Scientist: The target is an Rx N-terminal domain-containing protein from Eubacteriales: MEKVQSNANSKKEGTKKEGRKVQTDADVKKKAVKLVISHLKKKIAKEFSGSELVRQWVEEMEKLLEKEEFELAEYMRMRRELNDIIERIMDEEMRFKLRDSWYSFGRALDKKVKKY

The starting antibody Fv is: VH: EVQLQESGPSLVKPSQTLSLTCSVTGDSVSKEPWSWIRKFPGNKLEYMGYIKRSGKTNYHPSLKSRISITRDTSKNQYYLQLNSVTTEDTATYYCARAEGEYWGQGTSVTVSS VL: DIVLTQSPATLSVTPGDSVSLSCRASQSISKFLHWYQQKSHESPRLLIKYTRTLDSGIPSRFSGSGSGTDFTLSINSVETEDFGMYFCQQVYTVLFTFGGGTKLEIK

The predicted pose of the binder on its target:
């Protein structure tokens, strides 16, 4: 079993400098995930079979995003849970739209601070 | 408000085809999955199958050779056909939206000679 | 096939009692379980979606819990209109199977 540790920044408080913010891999990933969540909420604005479970998932994801520490394993677990939900959506068209969000979530977790 | 109403015969002879109609108001048969569920004597419920928004169907494997679910969007109705019935098909038949979000009143069907 | 086993088959209580109804799945179904109520001469009514989410209009005395294989429907302070049959349904795989039901009856 192999855990993916994408956060190369091992500082306890990675953004604390005099008047400057230091962006970490975790900051970049969180920001990208927040955007994915925003778009997902629009896709589930209307009710359909299964939409409530996606809303529950979103609520739990928002709680995770509010935590100060970043644990990639928790985000990957949430992504697996989202896949389970999506693959059981009865409406095929909605399933395809939600799969796009699942892929975008994966790409968000792969983001890193850009190199110079 | 979504309402479903089953209609069809209450008595069918063995080997014949059971044909039921579900009339839907308050929603469109073309925009949601629509299903048939039956309740046997003894309170056993069986999810028979459904018709997707696309018009494709998914059936219980034990019924796959005998069942057909179709729809008529102009009448806002969908239908159950169950071929080659036996007394074991005696049940109350319900139409329902999706997994069971809304149910019709049910129609009792007896298969008997 | 995913088999759902409900227990007890019959539960006799006095109005005001708090009760729990059990549904056990033959394999893990994560949170993909619904609960239905069916009163005499009525069709089933959805109570709880996906283990714990109350359907619209369902009184807050109903609640659901569990995960994986073991699920519970709880009724806090049973009222006279609550007597009837209760069914669980797995929505994890197509072949959405139902439990055999629990009859909630007045003692």
């Amino acid at each position: 079993m192999e855990k993916v540790q994408s956060n190369a920044n091992s500082k306890k408080e990675g953004t604390k400098k005099e008047g400057r913010k230091v962006q970490t891999d975790a900051d970049v990933k969180k920001k990208a995930v927040k955007l994915v969540i925003s778009h997902l909420k629009k896709k589930i604005a209307k009710e359909f079979s299964g939409s409530e479970l996606v809303r529950q998932w979103v609520e739990e994801m928002e709680k995770l995003l509010e935590k100060e520490e970043f644990e990639l394993a928790e985000y990957m677990r949430m992504r697996r849970e989202l896949n389970d939900i999506i693959e059981r959506i009865m409406d095929e068209e909605m399933r395809f739209k939600l799969r796009d969000s699942w892929y975008s979530f994966g790409r968000a977790l792969d983001k890193k601070v850009k190199k110079y | 408000e979504v309402q479903l109403q089953e209609s069809g015969p209450s008595l069918v002879k063995p080997s014949q085809t059971l044909s039921l109609t579900c009339s839907v108001t308050g929603d469109s048969v073309s925009k949601e999955p629509w299903s048939w569920i039956r309740k046997f004597p003894g309170n056993k419920l069986e999810y028979m199958g459904y018709i997707k928004r696309s018009g494709k169907t998914n059936y219980h494997p034990s019924l796959k050779s005998r069942i057909s679910i179709t729809r008529d969007t102009s009448k806002n109705q969908y239908y159950l056909q169950l071929n080659s019935v036996t007394t074991e098909d005696t049940a109350t038949y319900y139409c329902a939206r999706a997994e069971g979000e809304y149910w019709g009143q049910g129609t009792s069907v007896t298969v008997s000679s | 096939d995913i088999v759902l086993t409900q227990s007890p088959a019959t539960l006799s209580v006095t109005p005001g009692d708090s009760v729990s109804l059990s549904c056990r799945a033959s394999q893990s179904i994560s949170k993909f379980l619904h609960w239905y109520q069916q009163k005499s001469h009525e069709s089933p009514r959805l109570l709880i979606k996906y283990t714990r989410t109350l359907d619209s209009g369902i009184p807050s005395r109903f609640s659901g819990s569990g995960s994986g294989t073991d699920f519970t429907l709880s009724i806090n302070s049973v009222e006279t209109e609550d007597f009837g049959m209760y069914f669980c349904q797995q929505v994890y795989t197509v072949l959405f199977t139902f439990g055999g039901g629990t009859k909630l009856e007045i003692k």

How does it sit?

Colleague: Every structure and change in binding here is predicted rather than measured. Numbering is sequential along each chain, and residues without VH or VL are the target's.

VH Pro33, VH Tyr50, VH Glu99 and VL Phe96 surround Met90, while VH Arg53 forms salt bridges with Asp91 and Glu93. VL Phe32, VL Tyr50 and VL Thr53 meet the helix carrying Glu52, Leu53 and Gln56. VL Tyr92 hydrogen-bonds to Arg88.

Scientist: VH Glu32 grazes Glu47 and Ser49, VH Glu99 hydrogen-bonds to Ser49, and VL Asp55 has no lasting contact. Does VH E32Q/E99D with VL D55E push affinity up or down?

Colleague: Neither, the prediction suggests. Of the three, only VH Asp99 still brushes the target, at Ser49. Contacts gained elsewhere with Leu53 and Gln56 may offset the lost bond. The start remains the incumbent.

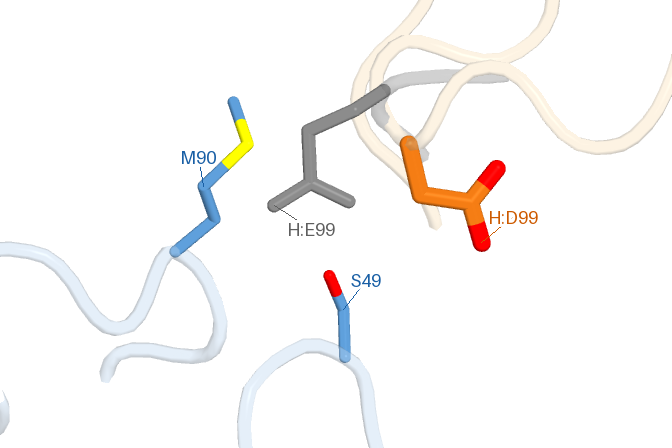
VH E99D is shown near Ser49 and Met90, with the old side chain gray, the new orange and target residues blue. The close-ups each come from a single predicted structure, whose polar contacts are dashed; the text goes by what most predictions agree on, which may be fewer bonds.

Scientist: VH Lys31 skims Asp91, and VL Phe32 rests against Leu53, Ile85 and Arg88. Would you keep VH K31E with VL F32H?

Colleague: Keep it; predicted binding improves greatly, making this the incumbent. VH Glu31 still skims Asp91, and VL His32 retains only Leu53, while VL Lys49 gains Glu52, and VL Tyr50 and VL Arg52 gain Gln56. The smaller, polar ring may let VL settle against the helix, though neither mutation is isolated.

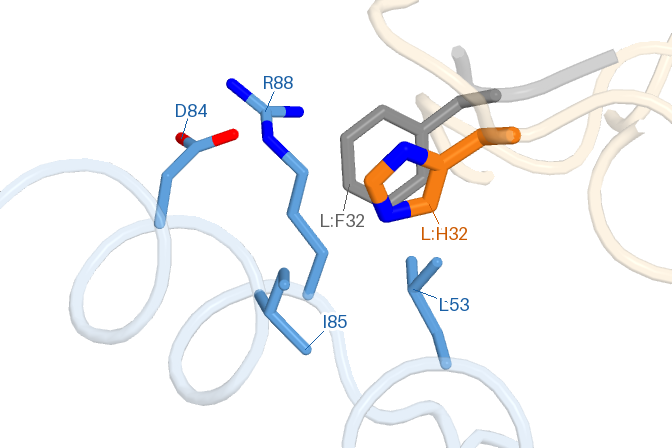
VL F32H is shown with Leu53, Ile85 and Arg88.

Scientist: VL Tyr50 covers Gly50, Glu52 and Leu53, hydrogen-bonding to Gly50's backbone and, through its own, to Gln56. VL Thr53 hydrogen-bonds to Glu52 and Gln56. Tell me whether VL Y50R/T53V affects binding.

Colleague: It seems to: modelled binding weakens sharply. No reliable pose emerges, but losing both the aromatic platform and threonine's hydroxyl plausibly loosens the hold on the helix.

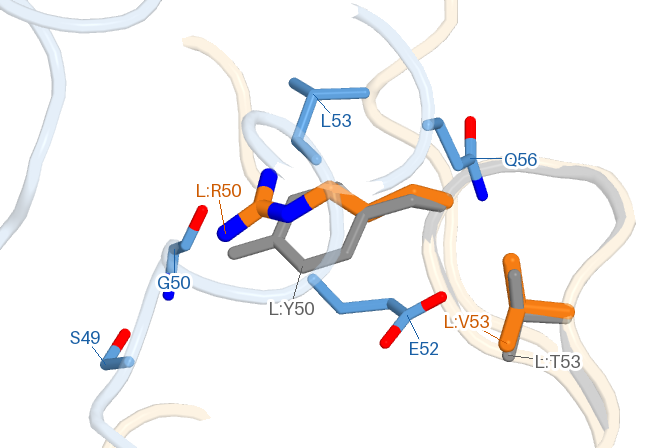
VL Y50R/T53V is overlaid on the incumbent's pose near Gly50, Glu52, Leu53 and Gln56.

Scientist: VH Arg53 pairs with Asp91 and Glu93; VL Lys31 just reaches Leu53, Gln56 and Glu81. Is binding better or worse after VH R53K with VL K31R?

Colleague: Neither; it is predicted to be similar, so the incumbent stays. VH Lys53 keeps both salt bridges, suggesting either positive side chain serves. VL Arg31 engages Leu53, Gln56, Glu60 and Glu81, while VL Lys49 loses Glu52. The added contacts bring no evident benefit.

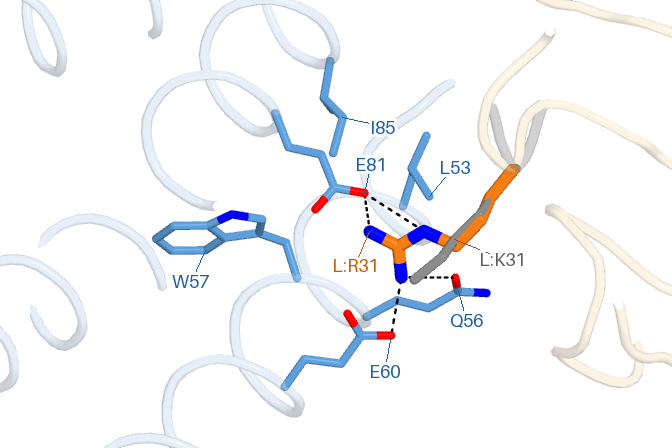
VL K31R appears with Leu53, Gln56, Glu60 and Glu81.

Scientist: VH Pro33 touches Met90, while VL Tyr50 and VL Thr53 hold the Glu52 helix. Does VH P33L with VL Y50G/T53K enhance affinity?

Colleague: No, computed affinity is greatly diminished, and the placement is uncertain. Removing the same ring and hydroxyl is again a likely cause.

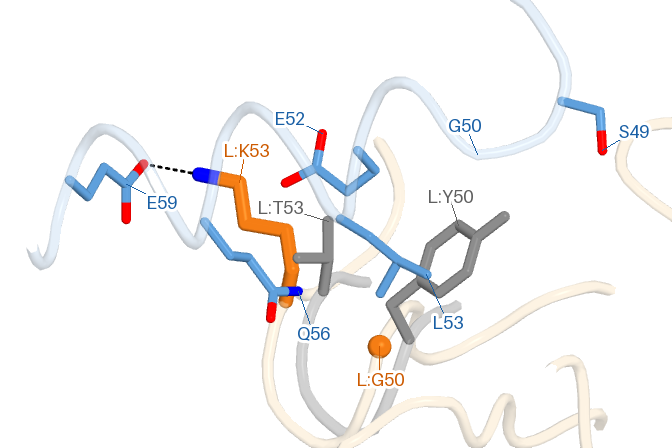
VL Y50G/T53K appears with Gly50, Glu52, Leu53 and Gln56.

Scientist: VH Ala98 grazes Ser49 and Met90, where VH Pro33 also rests. VL Arg52 lies against Gln56 and pairs with Glu59 and Glu60. Which way does VH P33K/A98Y with VL R52T push binding?

Colleague: Steeply downward in the prediction, without a dependable pose. Added charge and bulk may crowd Met90, and threonine cannot replace arginine's salt bridges.

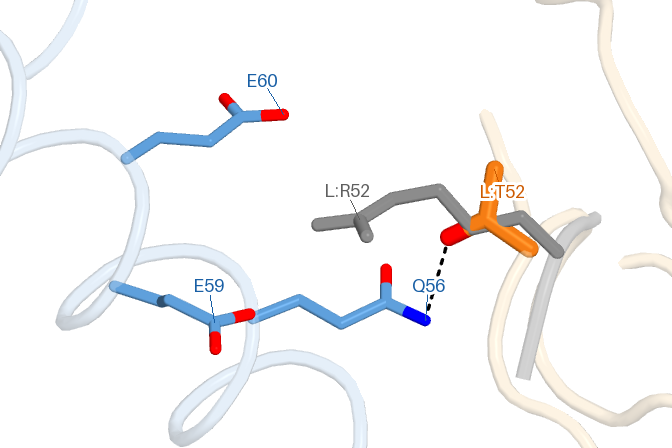
VL R52T is drawn with Gln56, Glu59 and Glu60.

Scientist: VL His32 touches Leu53, VL Thr53 bonds to Glu52 and Gln56, and VL Thr93 brushes Arg88. Does VL H32F/T53D/T93S move affinity up or down?

Colleague: Far down, as modelled. VL Phe32 meets Arg88 instead, VL Asp53 keeps only Gln56, and VL Ser93 loses contact. Neighbouring contacts with Gln56 and Glu59 also go. Glu52 may repel the aspartate, and phenylalanine may shift the seating.

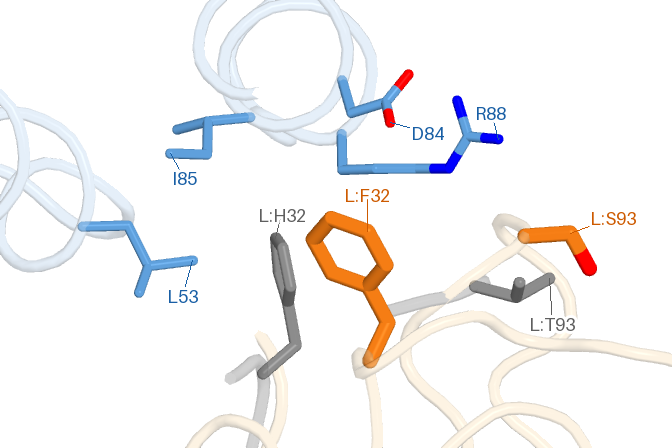
VL H32F/T93S is drawn with Leu53, Ile85 and Arg88.

Scientist: VL Ser30 skims Glu81, and VL His32 leans on Leu53. Would you keep or drop VL S30G/H32W?

Colleague: Drop it; predicted binding suffers badly. With no trustworthy pose, I can only suspect tryptophan's bulk or a loop loosened by glycine.

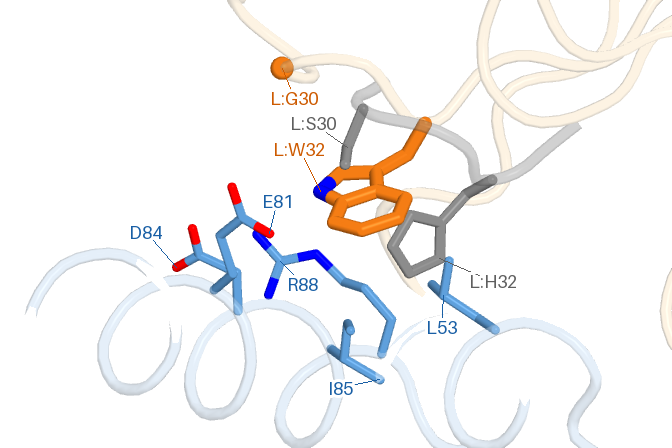
VL S30G/H32W is shown with Leu53, Glu81 and Arg88.

Scientist: VH Pro33 and VH Glu99 both touch Met90, the latter also bonding to Ser49. Does VH P33I/E99D affect binding?

Colleague: It seems to: computed binding improves, giving a new incumbent. VH Ile33 rests on Met90, and VH Asp99 makes no lasting contact. Branched, hydrophobic isoleucine may fit methionine better, although the two mutations' effects aren't separated.

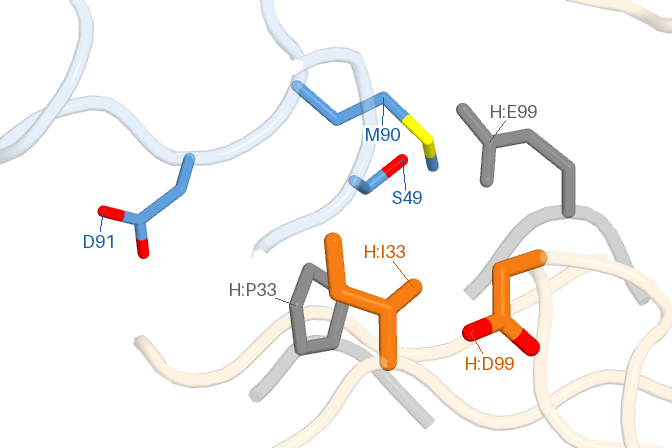
VH P33I/E99D is shown with Ser49, Met90 and Asp91.

Scientist: VL Lys31 now pairs with Glu60, and VL His32 still touches Leu53. Is binding better or worse after VL K31N/H32I?

Colleague: Much worse, the prediction says, and the pose is unresolved. Asparagine lacks the charge for Glu60, and isoleucine may fit poorly where a flat ring sits.

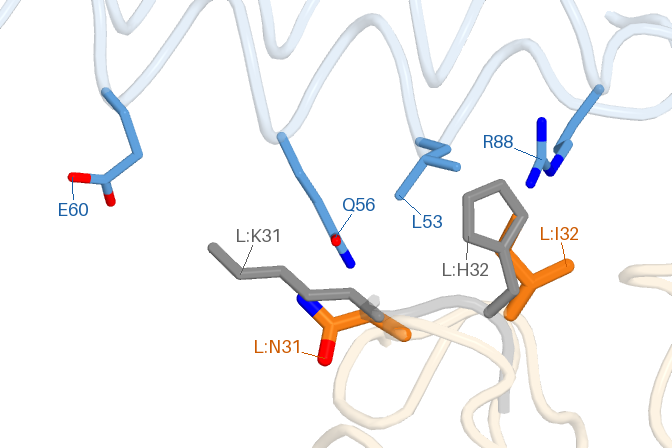
VL K31N/H32I appears with Leu53, Glu60 and Arg88.

Scientist: VL Phe96 touches Met90; VL Val91 and VL Leu95 have no stable contacts. Does VL V91L/L95P/F96I show enhanced affinity over the incumbent?

Colleague: Yes, predicted affinity is enhanced, and it takes over. None of the new residues steadily touches the target, but VH Ile33 gains Asp91 and VH Lys52 forms a salt bridge with Glu92. The benefit looks indirect, perhaps from a reshaped loop repositioning VH.

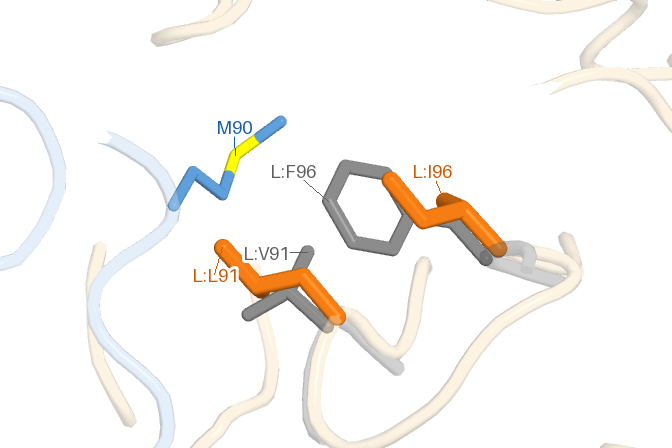
VL V91L/F96I appears with Met90.

Scientist: VL Lys31 lies along Leu53 and pairs with Glu60; VL Thr51 has no steady partner. In which direction does VL K31G/T51A push binding?

Colleague: Strongly downward, as computed. VL Gly31 merely grazes Leu53, and VL Ala51 stays unengaged. VL Arg52 picks up Glu60 and VL His32 gains Arg88, apparently without making up for lysine's reach and charge.

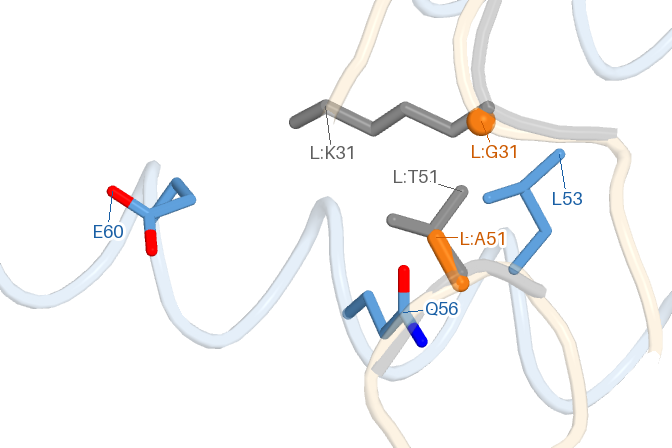
VL K31G/T51A is drawn with Leu53, Gln56 and Glu60.

Scientist: VH Asn58 makes no regular contact, and VL His32 meets only Leu53. In your opinion, does VH N58Y with VL H32W send affinity up or down?

Colleague: Down, by prediction. VH Tyr58 adds no contact, while VL Trp32 spreads across Gly50, Leu53, Ile85 and Arg88. That broader packing doesn't explain the loss.

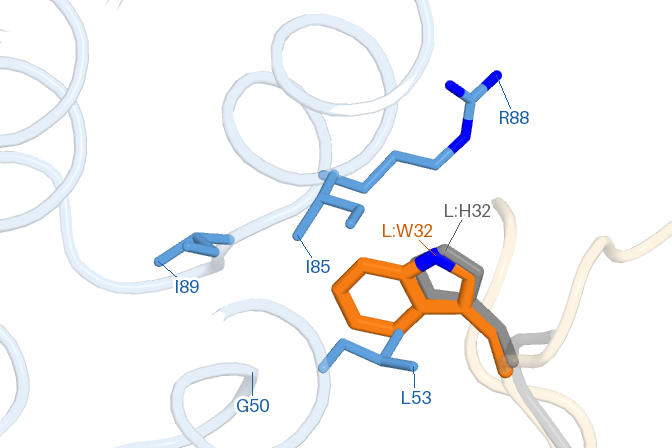
VL H32W is drawn with Gly50, Leu53, Ile85 and Arg88.

Scientist: VL Tyr50 holds Gly50, Glu52, Leu53 and Gln56; VL Arg52 touches Gln56 and pairs with Glu59. Would you keep VL Y50D/R52A?

Colleague: Drop it; expected binding suffers greatly, with no credible pose. Losing a ring and a positive charge while adding an acid probably suits this acidic helix poorly.

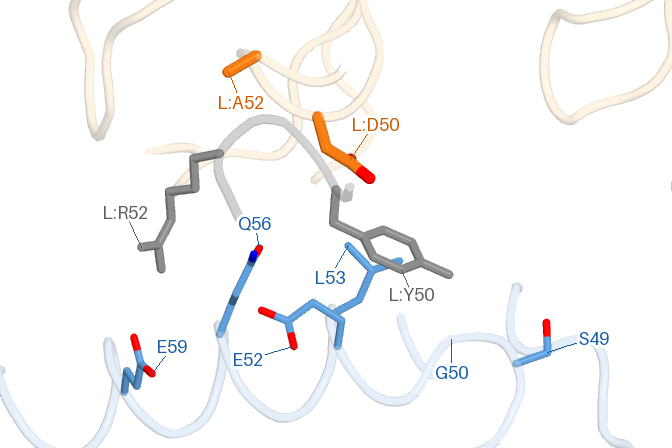
VL Y50D/R52A is shown with Glu52, Leu53, Gln56 and Glu59.

Scientist: VH Lys52 pairs with Glu92. VL Lys31 pairs with Glu60 and shares Leu53 with VL His32. Tell me whether VH K52L with VL K31G/H32W affects binding.

Colleague: It seems to: modelled binding weakens. VH Leu52 touches Met90 and Glu92, and VH Lys56 takes over the salt bridge. VL Trp32 spreads as far as Ile89, but VL Gly31 loses Glu60, which may outweigh the added packing.

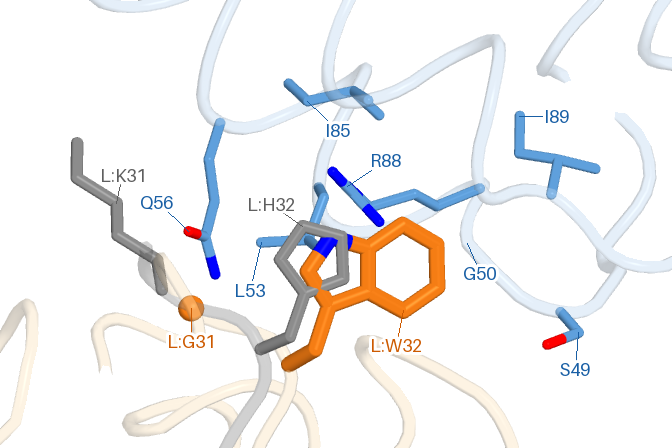
VL K31G/H32W is shown with Leu53, Ile85, Arg88 and Ile89.

Scientist: Starting again from VL Lys31 on Glu60 and Leu53, and VL His32 on Leu53, is binding better or worse after VL K31G/H32W alone?

Colleague: Worse, according to the prediction. VL Gly31 only skims Leu53, and VL Trp32 packs just as widely. This pair evidently suffices for a loss without VH K52L.

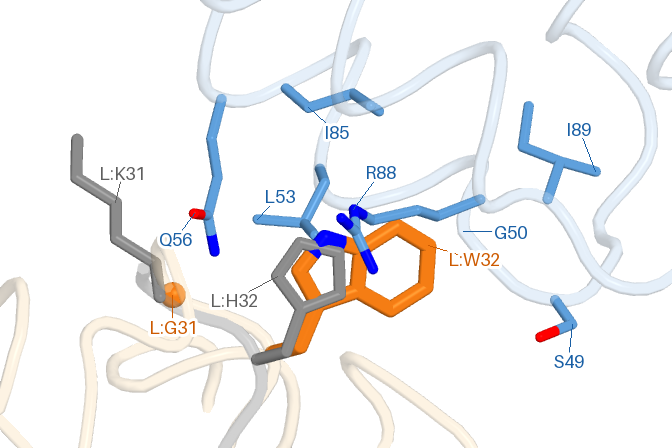
VL K31G/H32W appears with Gly50, Leu53, Ile85 and Arg88.

Scientist: Which design is best overall?

Colleague: The one carrying VH K31E/P33I/E99D and VL F32H/V91L/L95P/F96I, predicted to bind far better than the start: VH: EVQLQESGPSLVKPSQTLSLTCSVTGDSVSEEIWSWIRKFPGNKLEYMGYIKRSGKTNYHPSLKSRISITRDTSKNQYYLQLNSVTTEDTATYYCARADGEYWGQGTSVTVSS VL: DIVLTQSPATLSVTPGDSVSLSCRASQSISKHLHWYQQKSHESPRLLIKYTRTLDSGIPSRFSGSGSGTDFTLSINSVETEDFGMYFCQQLYTVPITFGGGTKLEIK

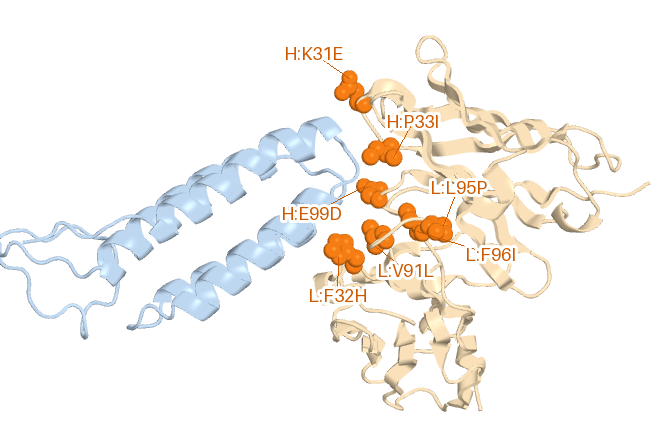
The final complex shows the target in pale blue, the binder in pale orange and mutated side chains as orange spheres.

Scientist: What does this target want from a binder?

Colleague: Along the acidic helix, the predictions favor aromatic VL Tyr50 and compact VL His32 against Leu53, the hydroxyl of VL Thr53 for Glu52 and Gln56, and positive side chains at VL 31 and VL 52 for Glu60 and Glu59. Around Met90 they favor hydrophobic packing from VH Ile33 and VH Tyr50, with positive charges at VH 52 and VH 53 facing Asp91 through Glu93, and VL Tyr92 bonding to Arg88.

They disfavor replacing VL Tyr50 or VL Thr53, stripping those VL charges, or putting larger or more hydrophobic residues at VL 32. These mutations come in groups, so individual blame is tentative, but extra contact alone does not ensure better predicted binding.